# Design review: a minibinder for a Methanolobus CheC-like protein

The target is a CheC-like domain-containing protein from Methanolobus, and the sequence used may be a single domain of it.

Target sequence: MTRQLDNFLIDAFKEIGSIGMGNATTALSQLIEKRVQLNLSDARLFEPSAIIDIIPDSITMTGIMIPIHGDMNGLVMLLFEFGNAVYLSNLLLQSIEHEDDPSIYESALLETGNIIAGSYLNSLSSFLNLKIMHSVPDISIGNIEEILKKSLNMMHKEPEGILNMETMFMVYTSEKDVGAGTIYGDMFLLLEEESLDRMQNSIQEMLK

The site spans helices, strands and loops, and mixes hydrophobic side chains with charged and polar ones. The binder is a 72-residue miniprotein with two helices joined by a long loop.

Starting binder: MTKEERKEFIKEELAELSELVADFIDNYGGSGSSGSFFAFSDDDFSDEDRELLREIFEAKFELYKLWRELNQ

The two are predicted to dock like this:
Amino acid sequence: MTRQLDNFLIDAFKEIGSIGMGNATTALSQLIEKRVQLNLSDARLFEPSAIIDIIPDSITMTGIMIPIHGDMNGLVMLLFEFGNAVYLSNLLLQSIEHEDDPSIYESALLETGNIIAGSYLNSLSSFLNLKIMHSVPDISIGNIEEILKKSLNMMHKEPEGILNMETMFMVYTSEKDVGAGTIYGDMFLLLEEESLDRMQNSIQEMLK
Amino acid sequence: MTKEERKEFIKEELAELSELVADFIDNYGGSGSSGSFFAFSDDDFSDEDRELLREIFEAKFELYKLWRELNQ
């Protein structure tokens, strides 16, 4: 069944998202000691079954999955194409002496996900006046269908709606902003029905 | 072009661009193997290589946007 979201609710998500991305930008810039920008380019609500159509199933993706609980229940999923994730992980580790071990690169991506999700959820929690907690992130490599299946297995209930926030990650490798400064990624908020309803009610309460 | 032909075109273009990224990584001492992470040094990139990689990422971004338009 297709669920349609009020344009007002989508605009609220964009505003909340922009605030959260600003906070995440500061934290990431400090972590990697490089200038970072995170820009929300669009926001859309999807039925859960439609997520497999957002990215071609022939593309290998990296998913960072972060369960959320409290007054809202669901999952945050950060999704990068594999090549983008590899490049980002190397940028995160550039200034650190390390072994060439895949687990170290995955840990850097997990910490990035933790920072982005935490910053976004703190903004959402403050804006909605709801207590939202997140759990330890997990990472998976596969196509969108495989990553979605894993994400659903991490949830207590199947999601009723998926909010997609298209995010551009810009990491500046030099003062000239030359090279691969733009790393495309997506952030999805997978929400159970009660959580989606509670969010809508909270926003409507703010309007009075 | 039909909707399905346009979808197939986008999938083919994304696959080609992803191969170029993997080849790029291989050239800088990494492994372009999908499914595992590996090290390479951004410090070794020429300005031309950085610009090319940026163009590849931007092209992929536009293709993902077109894909999503076809599936809305």
């Amino acid at each position: 069944m297709t669920r349609q979201l009020d344009n007002f609710l989508i605009d609220a998500f964009k505003e909340i998202g922009s605030i959260g991305m600003g906070n995440a930008t500061t934290a990431l810039s400090q972590l990697i000691e490089k200038r970072v920008q995170l820009n929300l380019s669009d926001a859309r609500l999807f039925e859960p079954s439609a997520i497999i159509d957002i990215i071609p199933d022939s593309i290998t993706m990296t998913g960072i999955m972060i369960p959320i609980h409290g007054d809202m229940n669901g999952l945050v999923m950060l999704l990068f194409e594999f090549g983008n994730a590899v490049y980002l992980s190397n940028l995160l580790l550039q200034s650190i002496e390390h072994e060439d071990d895949p687990s170290i690169y995955e840990s850097a991506l997990l910490e990035t996900g933790n920072i982005i999700a935490g910053s976004y959820l703190n903004s959402l929690s403050s804006f909605l006046n709801l207590k939202i907690m997140h759990s330890v992130p997990d990472i998976s490599i596969g196509n969108i269908e495989e990553i979605l299946k894993k994400s659903l297995n991490m949830m207590h209930k199947e999601p009723e709606g998926i909010l997609n926030m298209e995010t551009m990650f810009m990491v500046y490798t030099s003062e000239k902003d030359v090279g691969a400064g733009t790393i495309y990624g997506d952030m999805f908020l997978l929400l159970e029905e009660e959580s989606l309803d509670r969010m809508q009610n909270s926003i409507q309460e703010m309007l009075k | 072009m039909t909707k399905e032909e346009r979808k197939e075109f986008i999938k083919e273009e994304l696959a080609e661009l992803s191969e170029l990224v993997a080849d790029f990584i291989d050239n800088y001492g990494g492994s372009g193997s999908s499914g595992s992470f590996f090290a390479f040094s951004d410090d070794d990139f020429s300005d031309e290589d950085r610009e090319l990689l940026r163009e590849i990422f931007e092209a992929k971004f536009e293709l993902y946007k077109l894909w999503r338009e076809l599936n809305q």

All structures and outcomes here are a model's predictions, with nothing measured in the lab. Each round changes the best design so far, called the parent, and is judged against it.

## 1. D43F, W67Y and N71Q

D43F lies in the binder's loop, and W67Y and N71Q in helix 2. The starting design has no reliable placement on the target, so the old residues' partners are unknown. Together, the changes impair predicted binding. The variant cannot be placed either, which leaves no contacts to explain the drop.

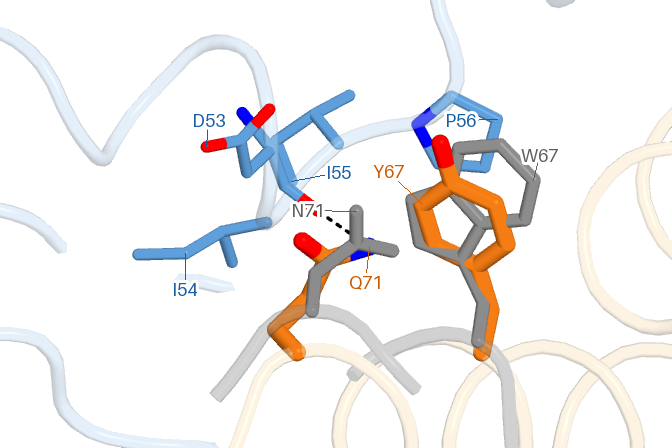
W67Y and N71Q with target D53, I54, I55 and P56, showing old side chains in gray, new ones in orange and target residues in blue. Here and below, any dashes link polar atoms that lie close in one sampled model; the discussion ignores those that don't recur across predictions.

## 2. F37W and F38L

Two binder loop phenylalanines, neither with known partners, become a larger tryptophan and an aliphatic leucine. By the model's reckoning, the variant is about as good a binder as the parent. Its position remains uncertain, and neither change is kept.

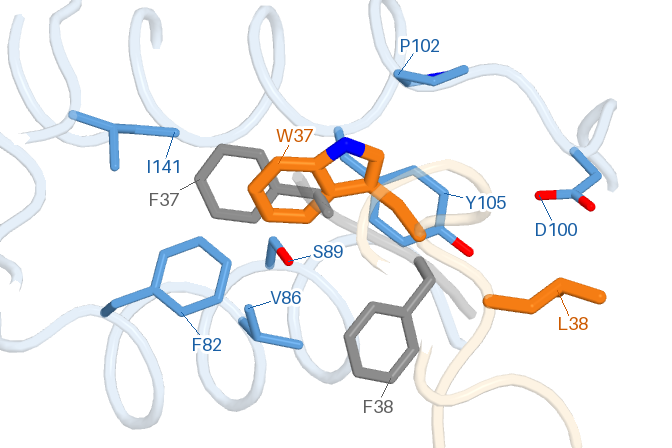
F37W and F38L with target F82, V86, P102 and Y105.

## 3. F40Y, F45S and R68E

In the binder's loop, F40Y adds a hydroxyl and F45S removes a ring, while R68E reverses a charge on helix 2. None of the old residues has defined contacts. The predicted call is reduced binding. With no dependable pose, the cause stays open, and the parent stands.

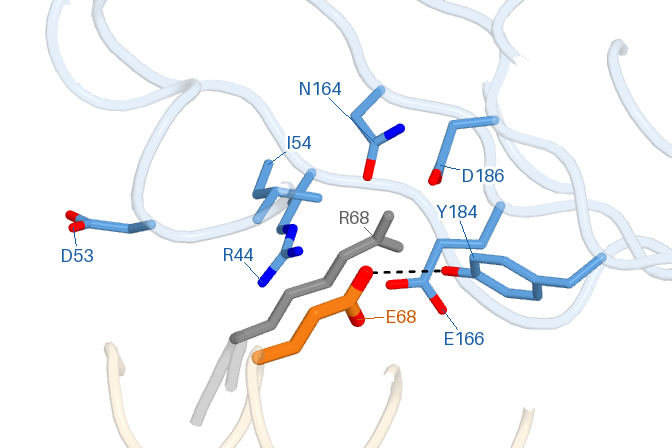
R68E with target R44, I54, E166 and D186.

## 4. F37L and F38Y

The same unplaced pair of binder phenylalanines as in round 2 becomes leucine and tyrosine. The model says this leaves binding about where it was. No clear docking emerges, and the starting design remains the parent.

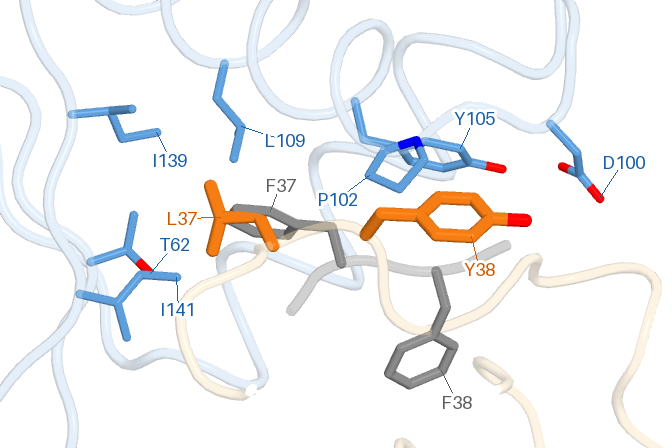
F37L and F38Y with target P102, Y105, L109 and I141.

## 5. F61R

Binder F61, on helix 2 and without known partners, trades its hydrophobic ring for a long, positively charged side chain. If F61R is introduced, binding is predicted to improve greatly, and the change is carried forward.

The binder now takes a defined pose, in which R61 forms a salt bridge with target E166 and lies against both it and target Y184. This single change earns the credit. Arginine plausibly suits the spot because its stem can rest on the tyrosine while its tip meets the acid, which phenylalanine cannot pair with.

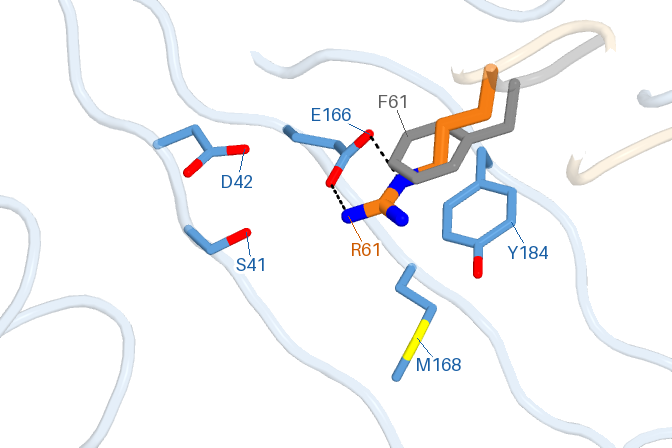
F61R with target E166, M168 and Y184.

## 6. A39Q and K60T

Binder A39, in the loop, rests on target Y105, and binder K60, on helix 2, forms a salt bridge with target E81. With A39Q and K60T, the binder is expected to bind less tightly, so the parent stays.

Q39 still meets target Y105, but T60 only grazes target E81. Threonine is short and uncharged, making the lost salt bridge the likelier cause, though neither change is tested alone.

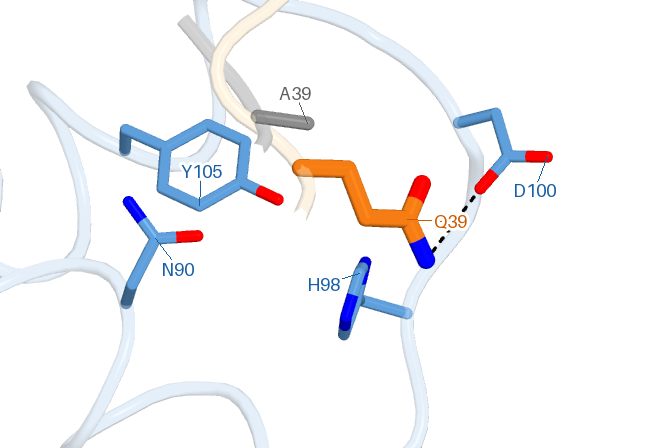
A39Q with target N90, H98, D100 and Y105.

## 7. G35W and F37N

In the binder's loop, G35 brushes target F82 and I141, while F37 sits on a largely hydrophobic patch including target F82, V86, L109 and I141. Changing them to tryptophan and asparagine impairs predicted binding, and both are dropped.

W35 covers much of that patch, but N37 finds no lasting partner and binder A39 leaves target Y105. The added ring apparently fails to make up for the removed one, and losing glycine's flexibility may also cost something.

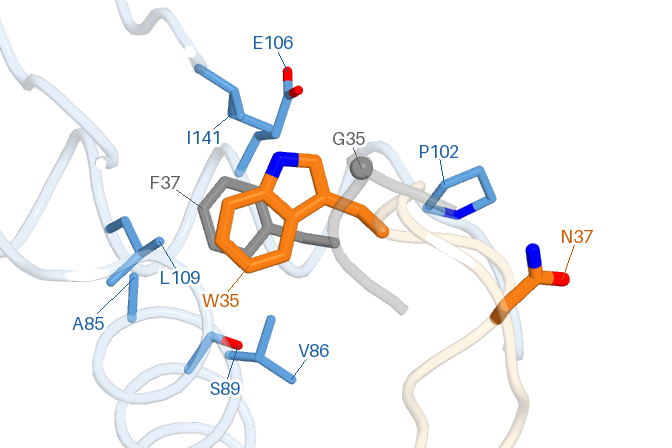
G35W and F37N with target A85, V86, L109 and I141, with the old binder laid onto the new pose.

## 8. L14F and D47N

L14F enlarges a binder helix 1 residue resting on target P56. D47N neutralizes a helix 2 acid that only skims target K176. By the model's reckoning, the variant is a far weaker binder than the parent, and it is set aside.

The defined pose disappears. Extra bulk near target P56 or lost attraction to target K176 could contribute, but the round cannot separate them.

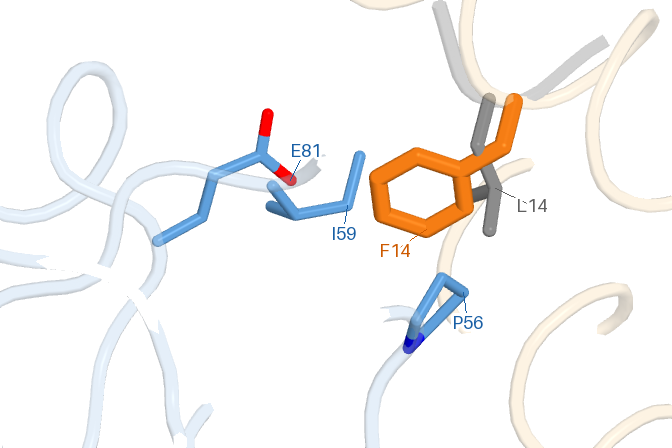
L14F with target P56, I59 and E81, with the variant laid onto the parent's pose.

## 9. D42Y, W67N and R68A

Binder D42, in the loop, has no stable partner. On helix 2, W67 lies across target I54, I55 and P56 and hydrogen-bonds to the backbone of target D53. Binder R68, although near the like-charged target R44, pairs with target D186 and bonds to the backbone of target I54. The predicted call for the three changes is sharply reduced binding, and none is kept.

The variant has no reliable placement. Shortening W67 and R68 probably removes an anchor at the helix's end, though D42Y may share the blame.

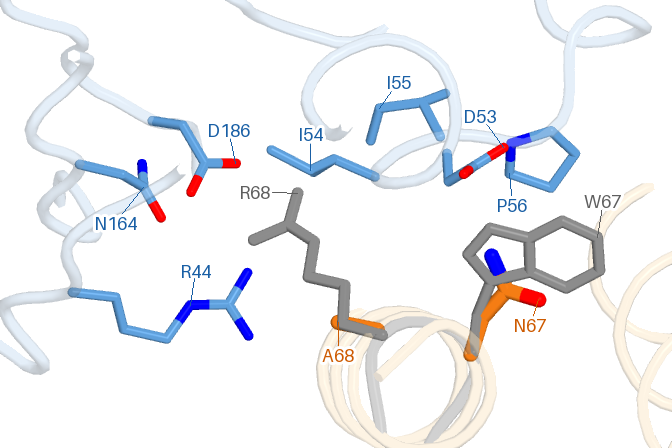
W67N and R68A with target D53, I54, P56 and D186, with the variant laid onto the parent's pose.

## 10. R50S and E58A

Two long, charged residues on binder helix 2 are shortened: R50, which touches target A180, and E58, which leans on target Y184. The model says this weakens the interface, so the parent is retained.

Neither new residue holds a contact, and binder F37 loses target A85 and V86. The short side chains probably cannot span the gap, and gains elsewhere do not appear to compensate.

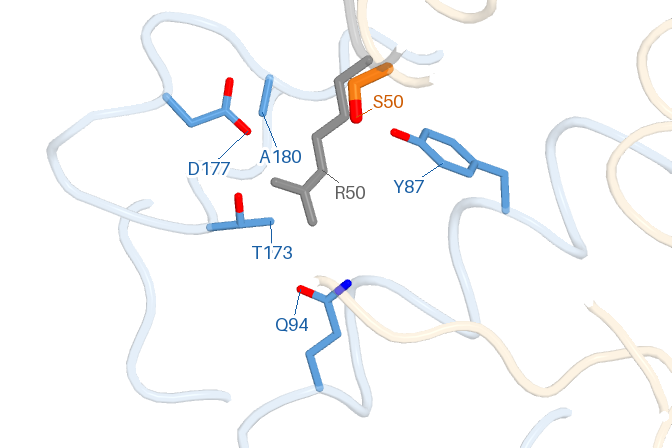
R50S with target Y87, T173, D177 and A180.

## 11. S18Q, A22L and S41N

On binder helix 1, S18 hydrogen-bonds to target E81. Binder A22, a turn along, and S41, in the loop, have no persistent contacts. If all three changes are introduced, binding is predicted to improve, and this variant becomes the parent.

The pose shifts. Q18 keeps the bond to target E81 and adds one to the backbone of target T60, L22 settles against target F82 and G83, and N41 grazes target Q94. Binder K11 gains a salt bridge with target D57, and binder L14 moves from target P56 to I59. Longer side chains seem to engage helix 1 more fully, although no single change can be credited.

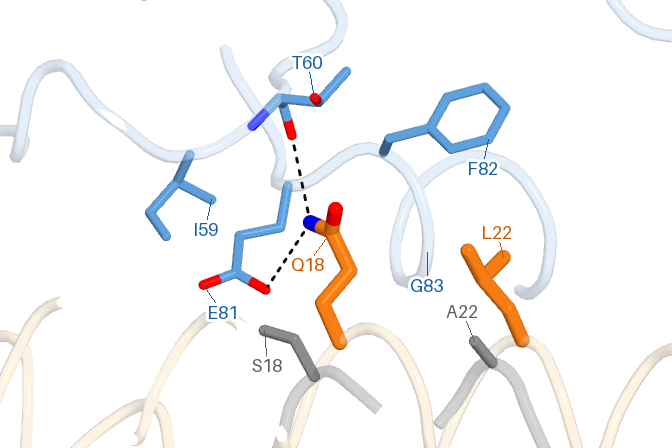
S18Q and A22L with target T60, E81, F82 and G83.

## 12. L14H, Q18T and D42R

Binder L14 now touches target I59, and Q18 bonds to target T60 and E81. Binder D42 hydrogen-bonds to target Y87 and T173 and lies against target L91. With L14H, Q18T and D42R, the binder is expected to bind much less tightly, and the changes are discarded.

No dependable pose remains. Possible causes include a more polar residue against target I59 and a bulky positive charge where the loop had accepted hydrogen bonds.

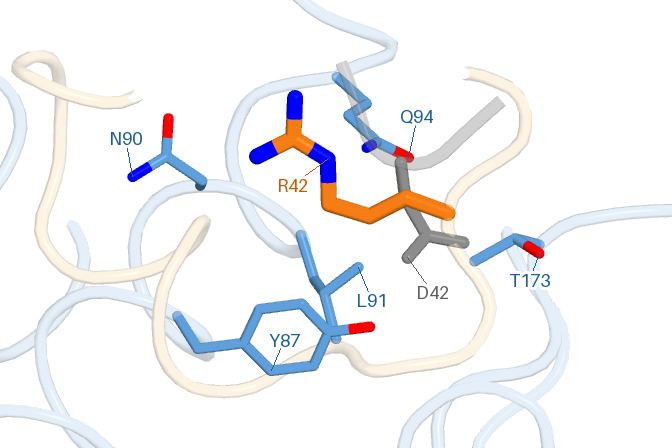
D42R with target Y87, L91 and T173, with the variant laid onto the parent's pose.

## 13. A15F and R61I

Binder A15, on helix 1, lightly contacts target I59, while R61 pairs with target E166 and rests on target Y184. Introducing A15F and R61I hardly moves predicted binding, and the parent stays.

F15 makes only glancing contacts. I61 gives up the salt bridge but fits against target M168, T182 and Y184, while binder R68 takes over the pairing with target E166. A charge at position 61 therefore seems dispensable when aliphatic packing and a nearby arginine can stand in.

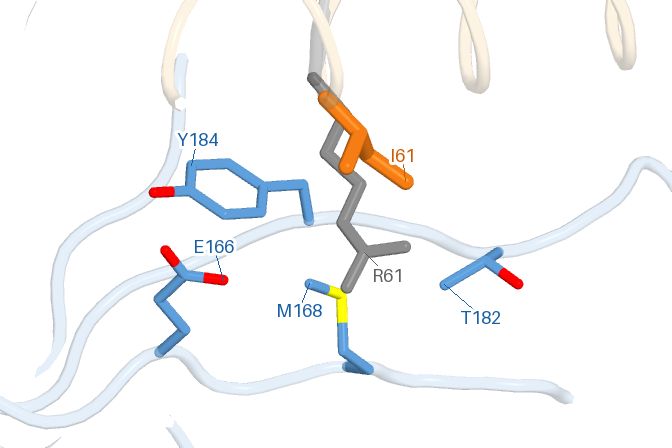
R61I with target E166, M168, T182 and Y184.

## 14. L14F, F37L and L53W

These changes exchange one hydrophobic side chain for another in each binder segment. L14 touches target I59, F37 touches target Y105, and L53 touches target Y87. By the model's reckoning, the variant is a weaker binder than the parent, which is kept.

F14 reaches target P56 as well as I59, L37 moves to target F82, and W53 stays on target Y87. However, binder Q18 loses its hydrogen bonds and L22 leaves target F82, suggesting that added bulk displaces helix 1. Both variants containing L14F fare worse, though neither isolates it.

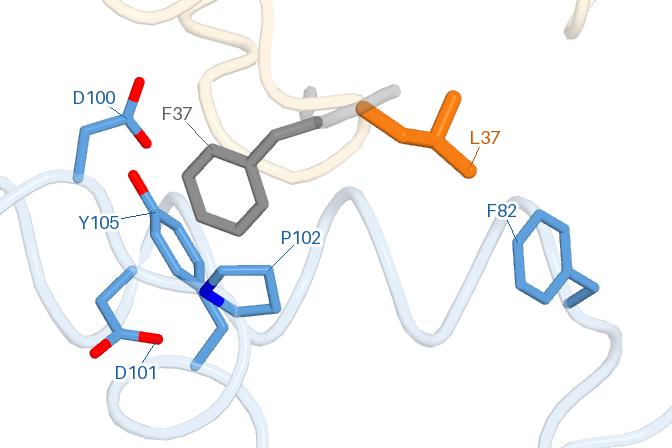
F37L with target F82, P102 and Y105.

## 15. Q18A, F45G and E58Q

Binder Q18 bonds to target T60 and E81, F45 lies on target Y87, and E58 both touches and hydrogen-bonds to target Y184. The predicted call for Q18A, F45G and E58Q is essentially unchanged binding, and they are not adopted.

A18 scarcely reaches target E81 and G45 has no lasting contact, while Q58 preserves the bond to target Y184. Binder R54 gains a salt bridge with target D177. Either such gains offset the losses, or the Q18 and F45 side chains contribute little.

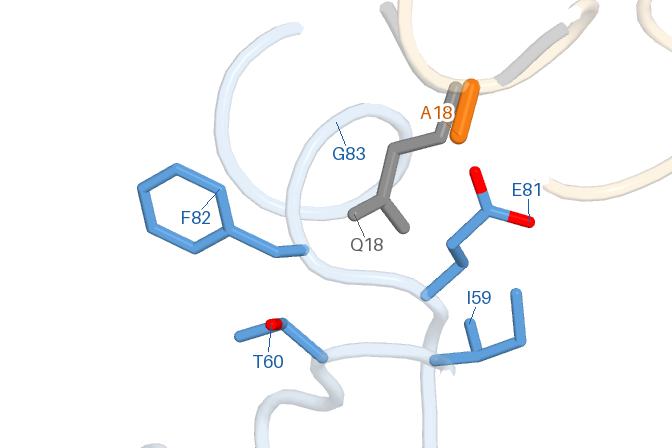
Q18A with target T60, E81, F82 and G83.

## 16. D42V and R54E

D42V makes a binder loop residue hydrophobic where it had hydrogen-bonded to target Y87 and T173. R54E reverses a helix 2 charge that only skims target V178, G179 and A180. The model says the pair strengthens the interface, and both are kept.

V42 nestles among target K34, Q94, T173 and A180, with its backbone bonding to Q94. E54 hydrogen-bonds to the side chain and backbone of target T182. Binder D43 gains a salt bridge with target K34, F40 meets target L91, and Q18 switches its bonding to the backbone of target G83. A better-seated loop and the new helix 2 bonds may both contribute.

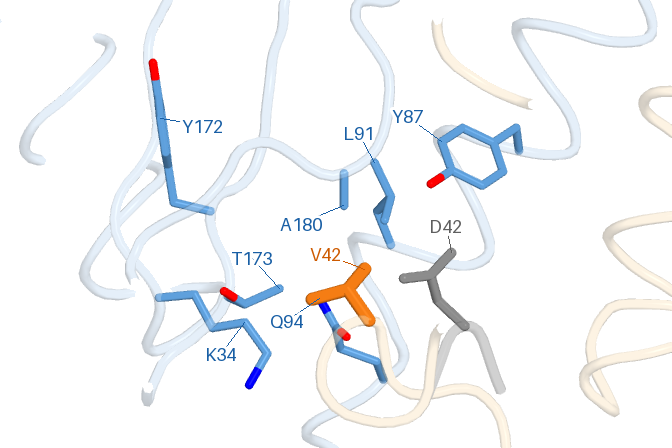
D42V with target K34, Q94, T173 and A180.

## What this target wants from a binder

The best design comes from round 16 and carries S18Q, A22L, S41N, D42V, R54E and F61R. It has a confidently modelled interface and is predicted to bind far better than the start.

Final binder: MTKEERKEFIKEELAELQELVLDFIDNYGGSGSSGSFFAFNVDDFSDEDRELLEEIFEAKRELYKLWRELNQ

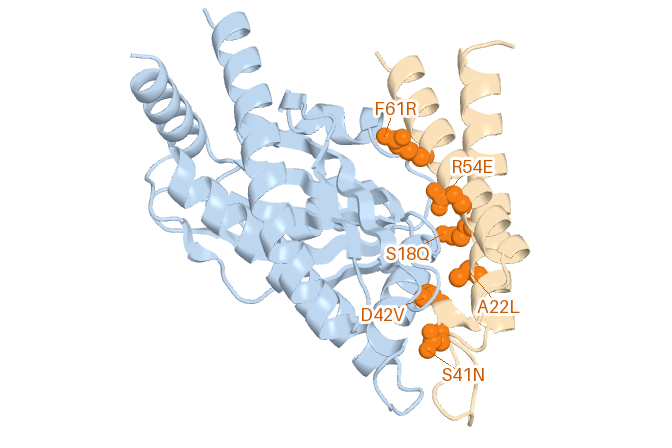
The final complex, with the target pale blue, the binder pale orange and side chains that differ from the start as orange spheres.

The predictions favor an interface built on binder helix 2. Hydrophobic L53 and F57 cover target Y87, and aromatic W67 lies across target I54 to P56. Positive side chains at binder 60, 61 and 68 meet target E81, E166 and D186, respectively. Arginine in place of phenylalanine at 61 is the only isolated gain, though isoleucine is tolerated alongside A15F. Hydrogen-bonding side chains at binder 54 and 58 suit target T182 and Y184.

Elsewhere, the predictions favor aliphatic residues: leucines at binder 14 and 22, against target I59 and V86, and valine at 42. Acids at binder 43 and 47 complement target K34 and K176, while positions 18 and 45 look more forgiving.

The warnings all come from combined changes, so each is provisional. The predictions disfavor rings at binder 14, tyrosine or arginine at 42, neutralizing D47, and short replacements at 50, 58, 60, 67 or 68. Replacing F37 in a docked parent also accompanies losses, although that residue is not among the final design's contacts.